Antibody Fv designs against 50S ribosomal protein L7

The starting design is an antibody Fv, with a heavy chain (HC) and a light chain (LC), modelled against 50S ribosomal protein L7 from the Terrabacteria group. All structures and effects here come from prediction, and none is confirmed by experiment.

Target sequence: MSKHVPERMCVACRRRRPKGELLRLLLTTAGVEIDPTGKKPGRGAYVCKDSPECWEEKKLRRFAKGQAKALSEALRAFFA

Starting design: VH: EVQLQQSGPVLVKPGASVKISCKASGYDFTEAYTHWVRQSNGKSLEWIGRIKPSNGGTSYKHNFKDKASLTVDKSSSTAYMELHSLTSEDSAVYYCARGWTGYWGQGTTLTVSS VL: QAVVTQESALTTSPGETVTLTCRSSTGAVTSKNLPNWVQEKPDHLFTGLIAGTSFRMPGVPARFSGSLIGDKAALTITGAQTEDEAIYFCALFFNNLGVFGGGTKLTVL

Here is the predicted structure of the unmutated complex.
């Protein structure tokens, strides 16, 4: 049991997972950025690390809207 | 900040094997493949292969399948590439990279000389 | 097997817009090939610029942009600077295998 393992929700599959199983995305005025350190200031969102189905454009559209295609490609490259 | 720190330069004789290390920091080492690339004779880049730290799964370019062996040590966040049966044609600078060429190590110079 | 082809050299001037291209021998470059652009500066300094078609890596100046133009991946530098003089490599991903182009030497005069 770990009371120090916070959980977050994946924006793609909507499952809650330990934060360490998720990649942090940073919401900026210029769009979505990938935050591999997890420490950049700003508003965070999260996506599953080892689940390629979570990187599909259609799964990201609710969160990223018009940026979903670009984010999908970036995640596939980031994890490739 | 994402960093990949590689082991120092190596000088060996033909026929030797060497093991190059790549220590990752600033990210979850298990979240992405580690890629290996070499640059021969100052110009061309050749993709060697990649390894997934979470399960050790590998892919190699066909001409490196018998030349290189990729491994990881998750406890130290370190990727390794062992190069076998070295010849002078293997002299190059070898790089590790996180993910598909996003973050690169500083390179390890390998010189194979009689 | 797949050959990735780039211009061997291009010359531009400070303030100009220049576009580098990346072609595949197997057909049109698509987002599935995960185009990737990397800059090499003296002393083997490699910096990832673009991951996938258009995703700019953190810390990369906004003058660098990636796209698909026709059958090719493209890197556009809008308002080139003298420090952009470098060698630029394109890389494409095919069925779990990476392939680099020969690199484009960009001169900024």
């Amino acid at each position: 049991m770990s009371k120090h393992v916070p959980e977050r929700m994946c924006v793609a599959c909507r499952r809650r997972r330990p934060k360490g199983e998720l990649l942090r995305l940073l919401l900026t005025t210029a769009g979505v950025e990938i935050d591999p350190t997890g420490k950049k200031p700003g508003r965070g969102a999260y996506v599953c690390k080892d689940s390629p189905e979570c990187w599909e454009e259609k799964k990201l559209r609710r969160f990223a809207k018009g940026q979903a295609k670009a984010l999908s490609e970036a995640l596939r490259a980031f994890f490739a | 900040e994402v960093q990949l720190q590689q082991s120092g330069p190596v000088l060996v004789k033909p026929g030797a094997s060497v093991k190059i290390s790549c220590k990752a920091s600033g990210y979850d080492f298990t979240e992405a493949y580690t890629h290996w690339v070499r640059q021969s004779n100052g110009k061309s880049l050749e993709w060697i292969g990649r390894i997934k730290p979470s399960n050790g799964g590998t892919s190699y370019k066909h001409n490196f399948k018998d030349k290189a062996s990729l491994t990881v040590d998750k406890s130290s966040s370190t990727a390794y590439m062992e190069l076998h049966s070295l010849t002078s044609e293997d002299s190059a600078v070898y790089y590790c990279a996180r993910g598909w060429t996003g973050y690169w190590g500083q390179g390890t110079t390998l010189t194979v000389s009689s | 097997q797949a050959v990735v082809t780039q211009e061997s050299a291009l010359t531009t001037s400070p303030g100009e817009t220049v576009t580098l291209t990346c072609r595949s021998s197997t057909g049109a470059v698509t987002s599935k090939n995960l185009p990737n652009w990397v800059q090499e500066k003296p002393d083997h300094l490699f910096t990832g610029l673009i991951a996938g078609t258009s995703f700019r890596m953190p810390g990369v100046p906004a003058r660098f942009s990636g796209s698909l133009i026709g059958d090719k991946a493209a890197l556009t530098i809008t308002g080139a600077q003298t420090e952009d003089e470098a060698i630029y490599f394109c890389a494409l991903f095919f069925n779990n295998l990476g392939v680099f182009g020969g690199g484009t030497k960009l001169t900024v005069l």

Numbering runs sequentially along each chain. The Fv sits over the target's last helix and C-terminal A80. HC W100 lies against target A77 and shares a backbone hydrogen bond with it, while HC Y33, H35 and R50 gather around target A80. LC S31, L34, T53 and F55 cover target E73, A74, R76 and nearby I34. Salt bridges join HC D28 and E31 to target K49, and HC K52 to target D50.

The first design, HC A32L in CDR-H1, ranks about level with the parent sequence. Alanine only grazes target F78, whereas leucine rests against both F78 and F79. The added nonpolar contact may be offset by losses elsewhere, including the salt bridge from HC E31 to target K49.

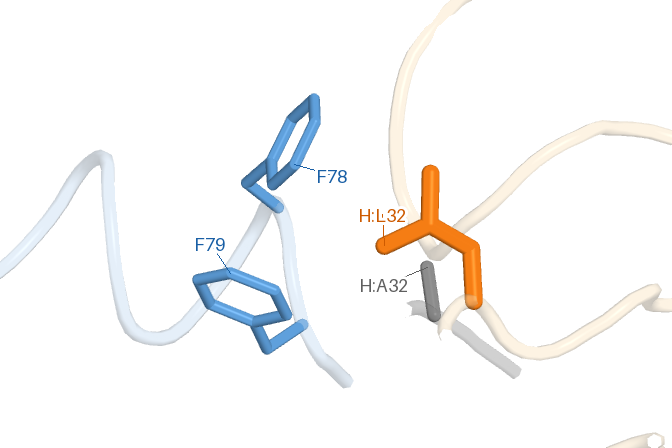
HC A32L beside target F78 and F79, with the old side chain in gray, the new one in orange and target residues in blue. Throughout, dashed lines are the polar contacts of just the one model drawn; some don't hold up in repeat predictions, and the text doesn't count them.

LC F55Y in CDR-L2 is favored by the calculation and is carried forward. Tyrosine keeps the ring's contacts with target I34 and A74 and adds a hydrogen bond to the I34 backbone. The hydroxyl probably helps by finding a polar partner at the edge of a nonpolar patch. HC Y27 also comes to touch target P36, and LC P58 meets target E33.

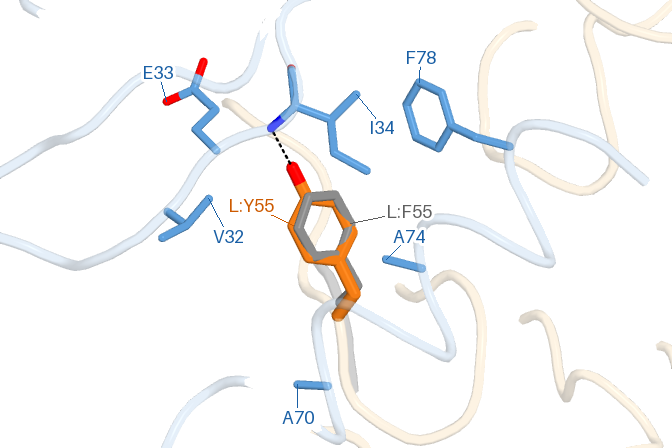
LC F55Y with target V32, E33, I34, A70, A74 and F78.

With HC W100G in CDR-H3, the design ranks far worse. Glycine loses both the backbone hydrogen bond and the close fit to target A77, and the backbone of LC T53 stops bonding to target E73. Removing the large indole likely leaves a gap and loosens the loop.

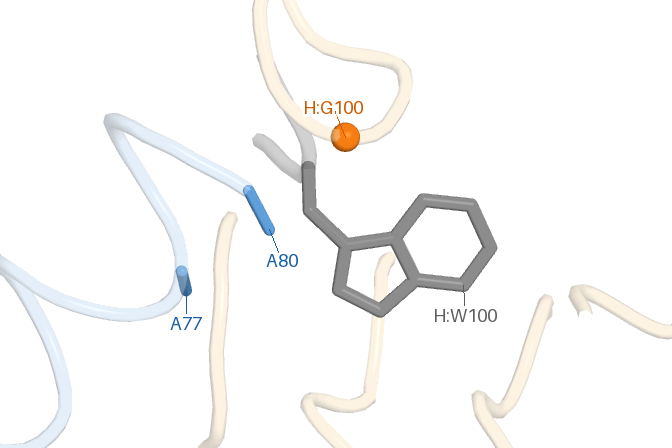
HC W100G with target A77 and A80.

LC F93L in CDR-L3 makes no real difference to the score. Both side chains merely brush target A80, so a smaller hydrophobic residue appears to serve equally well in this parent sequence.

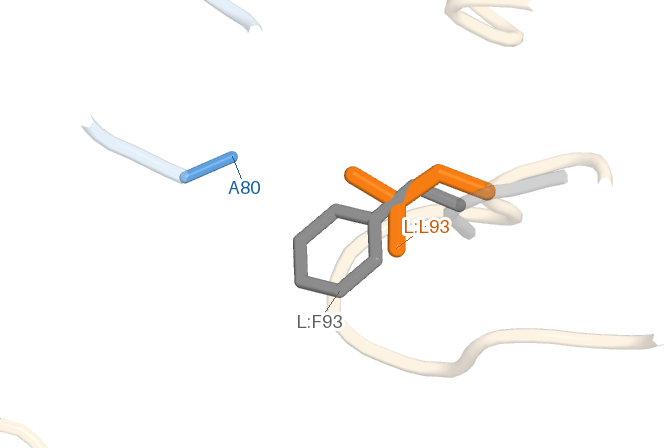
LC F93L with target A80.

The calculation is also indifferent to HC Y103I, at the end of CDR-H3. Tyrosine leans on target P36, while isoleucine makes no lasting contact, and HC R98 loses its hydrogen bond to the target F78 backbone. Neither interaction seems essential.

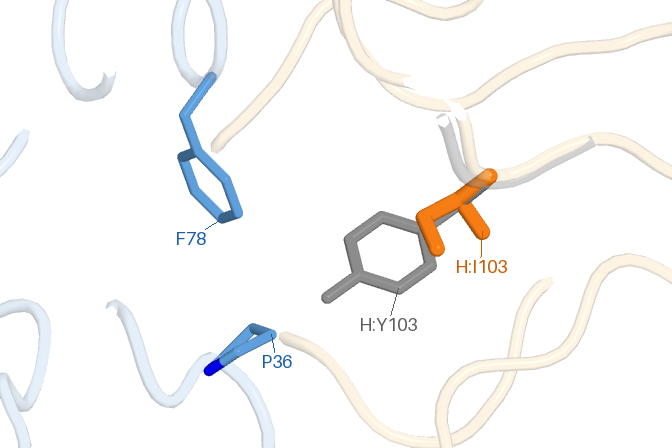
HC Y103I with target P36 and F78.

HC W100V is expected to give a much weaker binder. Valine preserves the backbone hydrogen bond to target A77 and touches both A77 and A80, so the pattern of contacts does not explain the drop. A small branched side chain presumably cannot supply the broad surface of tryptophan.

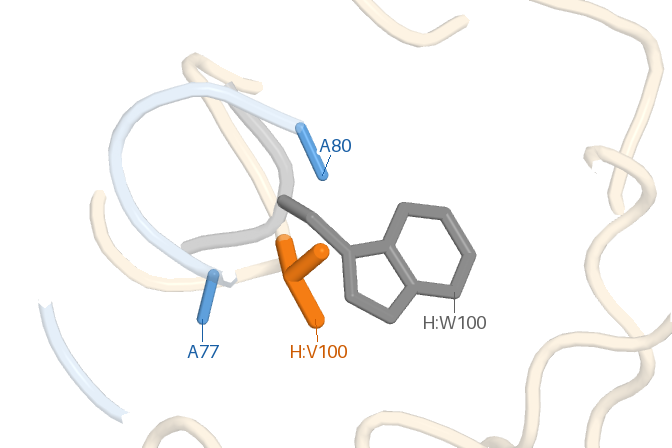
HC W100V with target A77 and A80.

The design with LC G52M in CDR-L2 is strongly disfavored. Glycine lies just within reach of target E73 and A77, and with methionine the model finds no reliable placement for the complex. There may be no room for a long side chain so near the helix, or the loop may need glycine's backbone freedom.

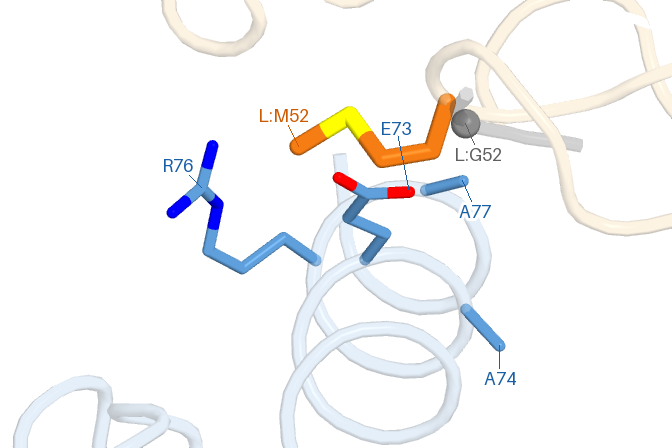
LC G52M with target E73, A74, R76 and A77.

LC S31A in CDR-L1 leaves the ranking essentially unchanged. Alanine sits against target E73 as serine does, and LC L34 picks up contact with target A77. The serine hydroxyl appears dispensable here.

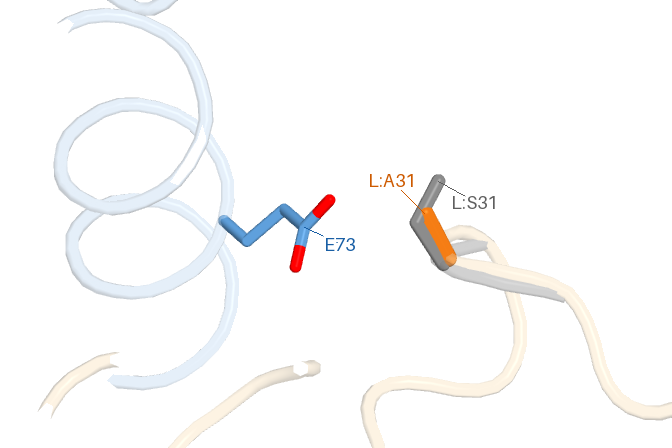
LC S31A with target E73.

HC Y33R in CDR-H1 is superior by the score and joins the parent sequence. Tyrosine rests on target A80, whereas arginine donates a hydrogen bond to the backbone of target F79. A long, positive donor plausibly suits the exposed carbonyls at the target's C-terminus. The surrounding loop adjusts too: HC E31 meets target L23, HC A32 settles against target F78, and HC D28 trades its salt bridge to target K49 for a backbone hydrogen bond with target P36.

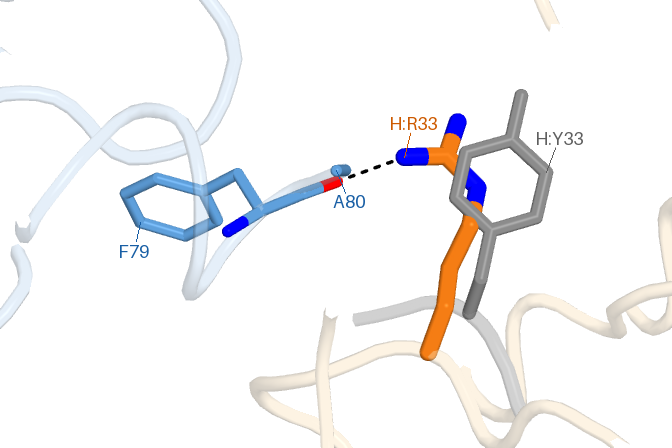
HC Y33R with target F79 and A80.

Made in this new parent sequence, HC W100G is again far inferior. This time the backbone hydrogen bond to target A77 survives, but the side-chain contact goes, and LC L34 also leaves A77. Together with the valine result, this suggests that the bond cannot compensate for the missing indole.

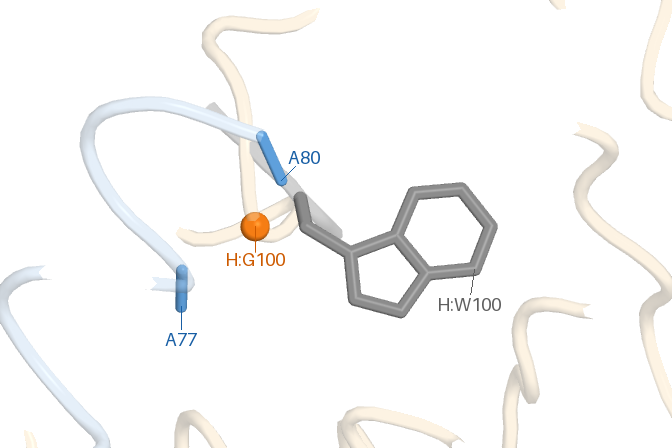
HC W100G with target A77 and A80.

HC S54E in CDR-H2 ranks much worse. Neither residue makes sustained contact with the target, but the salt bridge from HC K52 to target D50 disappears, as do LC contacts with target R76 and A77. The effect seems indirect: the new carboxylate may compete for HC K52 or repel target D50.

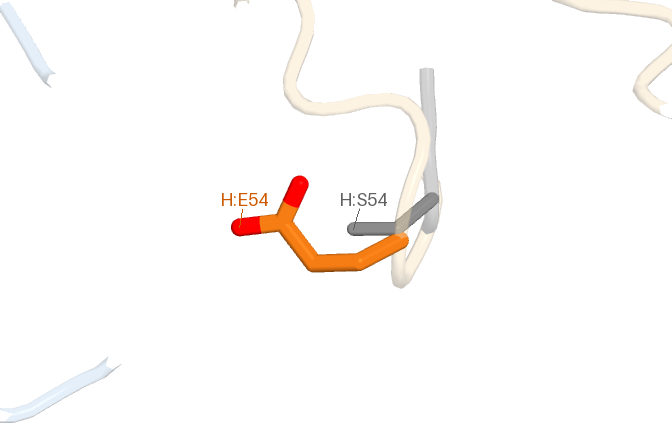
HC S54E, with no target residue close enough to be drawn.

A much weaker binder is predicted for LC Y55L. In the current parent sequence, tyrosine spans target A70 and A74, while leucine reaches only A74. HC Y27 and D28 also lose hold of target P36. Since phenylalanine also ranks below tyrosine, the position seems to benefit from both the ring's reach and its hydroxyl.

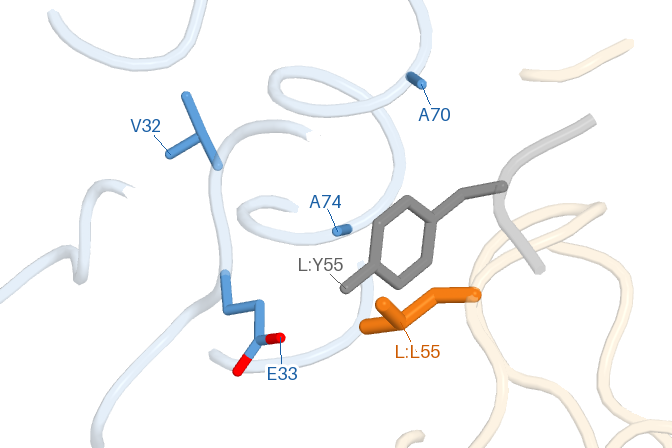
LC Y55L with target V32, E33, A70 and A74.

LC F93Y is heavily disfavored by the calculation. Phenylalanine now lies against target A80, and tyrosine does the same, but the neighbors rearrange. HC R50 leaves target A80, and HC R33 replaces HC K52 as the salt-bridge partner of target D50. Given that leucine is tolerated in an earlier parent sequence, the added length or polarity may be what disturbs this corner.

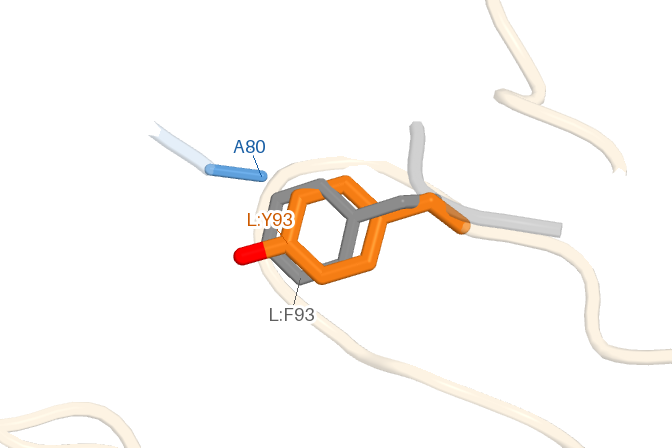
LC F93Y with target A80.

HC R98N, at the base of CDR-H3, scores about the same as the parent sequence. Arginine contacts target F78, and the shorter asparagine has no regular partner on the target. Other contacts shift, with HC D28 returning to target K49 and HC Y103 meeting target P36, which may balance the loss.

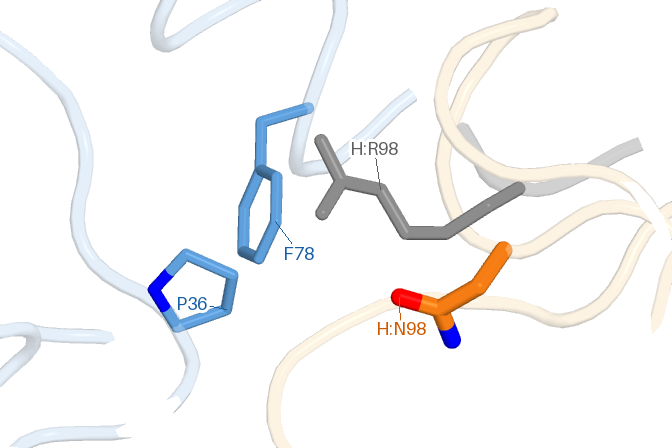
HC R98N with target P36 and F78.

HC Y27V in CDR-H1 ranks better and is kept. Tyrosine lies against target P36, while valine only skims P36 and T37. HC V2 regains contact with P36 and HC D28 recovers its salt bridge to target K49, although HC E31 leaves target L23 and HC R98 leaves target F78. The benefit may come from how the loop settles around a smaller residue, since valine itself touches so little.

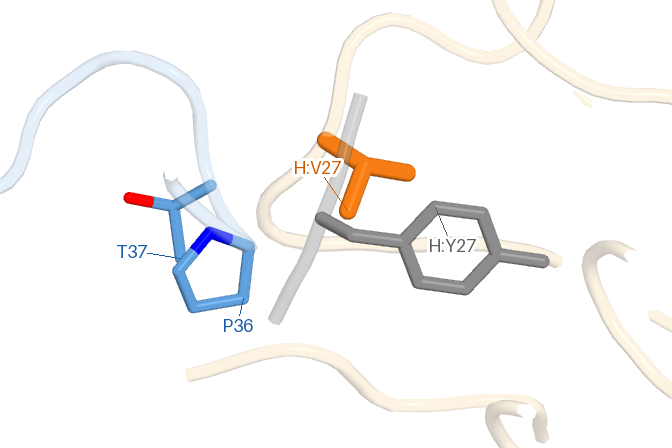
HC Y27V with target P36 and T37.

The design carrying HC A32K is markedly inferior by the score. Lysine touches target F78 as alanine does, but the contacts of HC V2 with target P36, HC D28 with target K49 and HC R50 with target A80 are lost. Leucine is tolerated here in the starting design, so a positive charge beside a hydrophobic patch is a likelier problem than size alone.

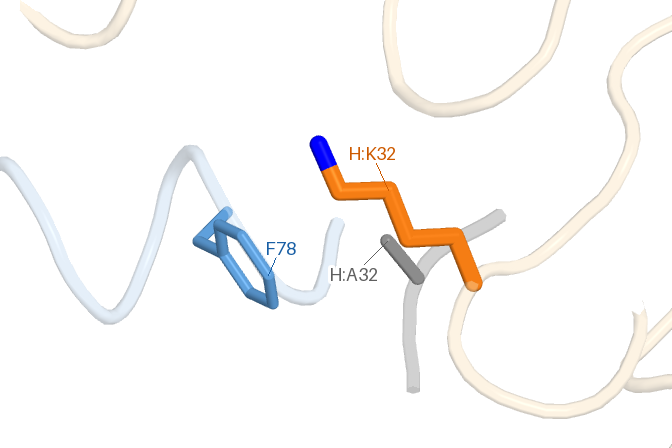
HC A32K with target F78.

The best design overall combines LC F55Y, HC Y33R and HC Y27V. It ranks far better than the starting design, and its interface is predicted with confidence.

Final design: VH: EVQLQQSGPVLVKPGASVKISCKASGVDFTEARTHWVRQSNGKSLEWIGRIKPSNGGTSYKHNFKDKASLTVDKSSSTAYMELHSLTSEDSAVYYCARGWTGYWGQGTTLTVSS VL: QAVVTQESALTTSPGETVTLTCRSSTGAVTSKNLPNWVQEKPDHLFTGLIAGTSYRMPGVPARFSGSLIGDKAALTITGAQTEDEAIYFCALFFNNLGVFGGGTKLTVL

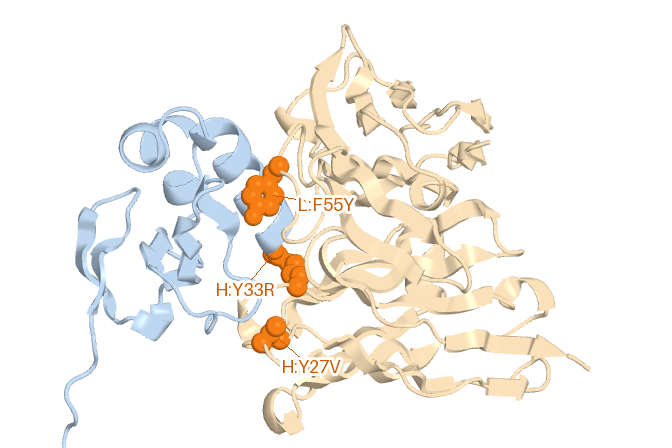
The whole final complex, with the target in pale blue, the binder in pale orange and side chains that differ from the start as orange spheres.

Against this target, the predictions favor large aromatic side chains along the last helix: tryptophan at HC 100 over target A77, and tyrosine at LC 55 covering target A70 and A74 while bonding to the target I34 backbone. They favor arginine at HC 33 for the target F79 backbone, with HC H35 and R50 around target A80, and valine over tyrosine at HC 27. The best design also retains salt bridges to target K49 and D50 and hydrogen bonds from LC T53 to target E73. Nonpolar residues suit HC 32 and LC 93, while LC 31, HC 98 and HC 103 each tolerate the replacement tried.

The calculations advise against shrinking HC W100 or LC Y55, putting a long side chain in place of LC G52, and introducing lysine at HC 32, glutamate at HC 54 or tyrosine at LC 93.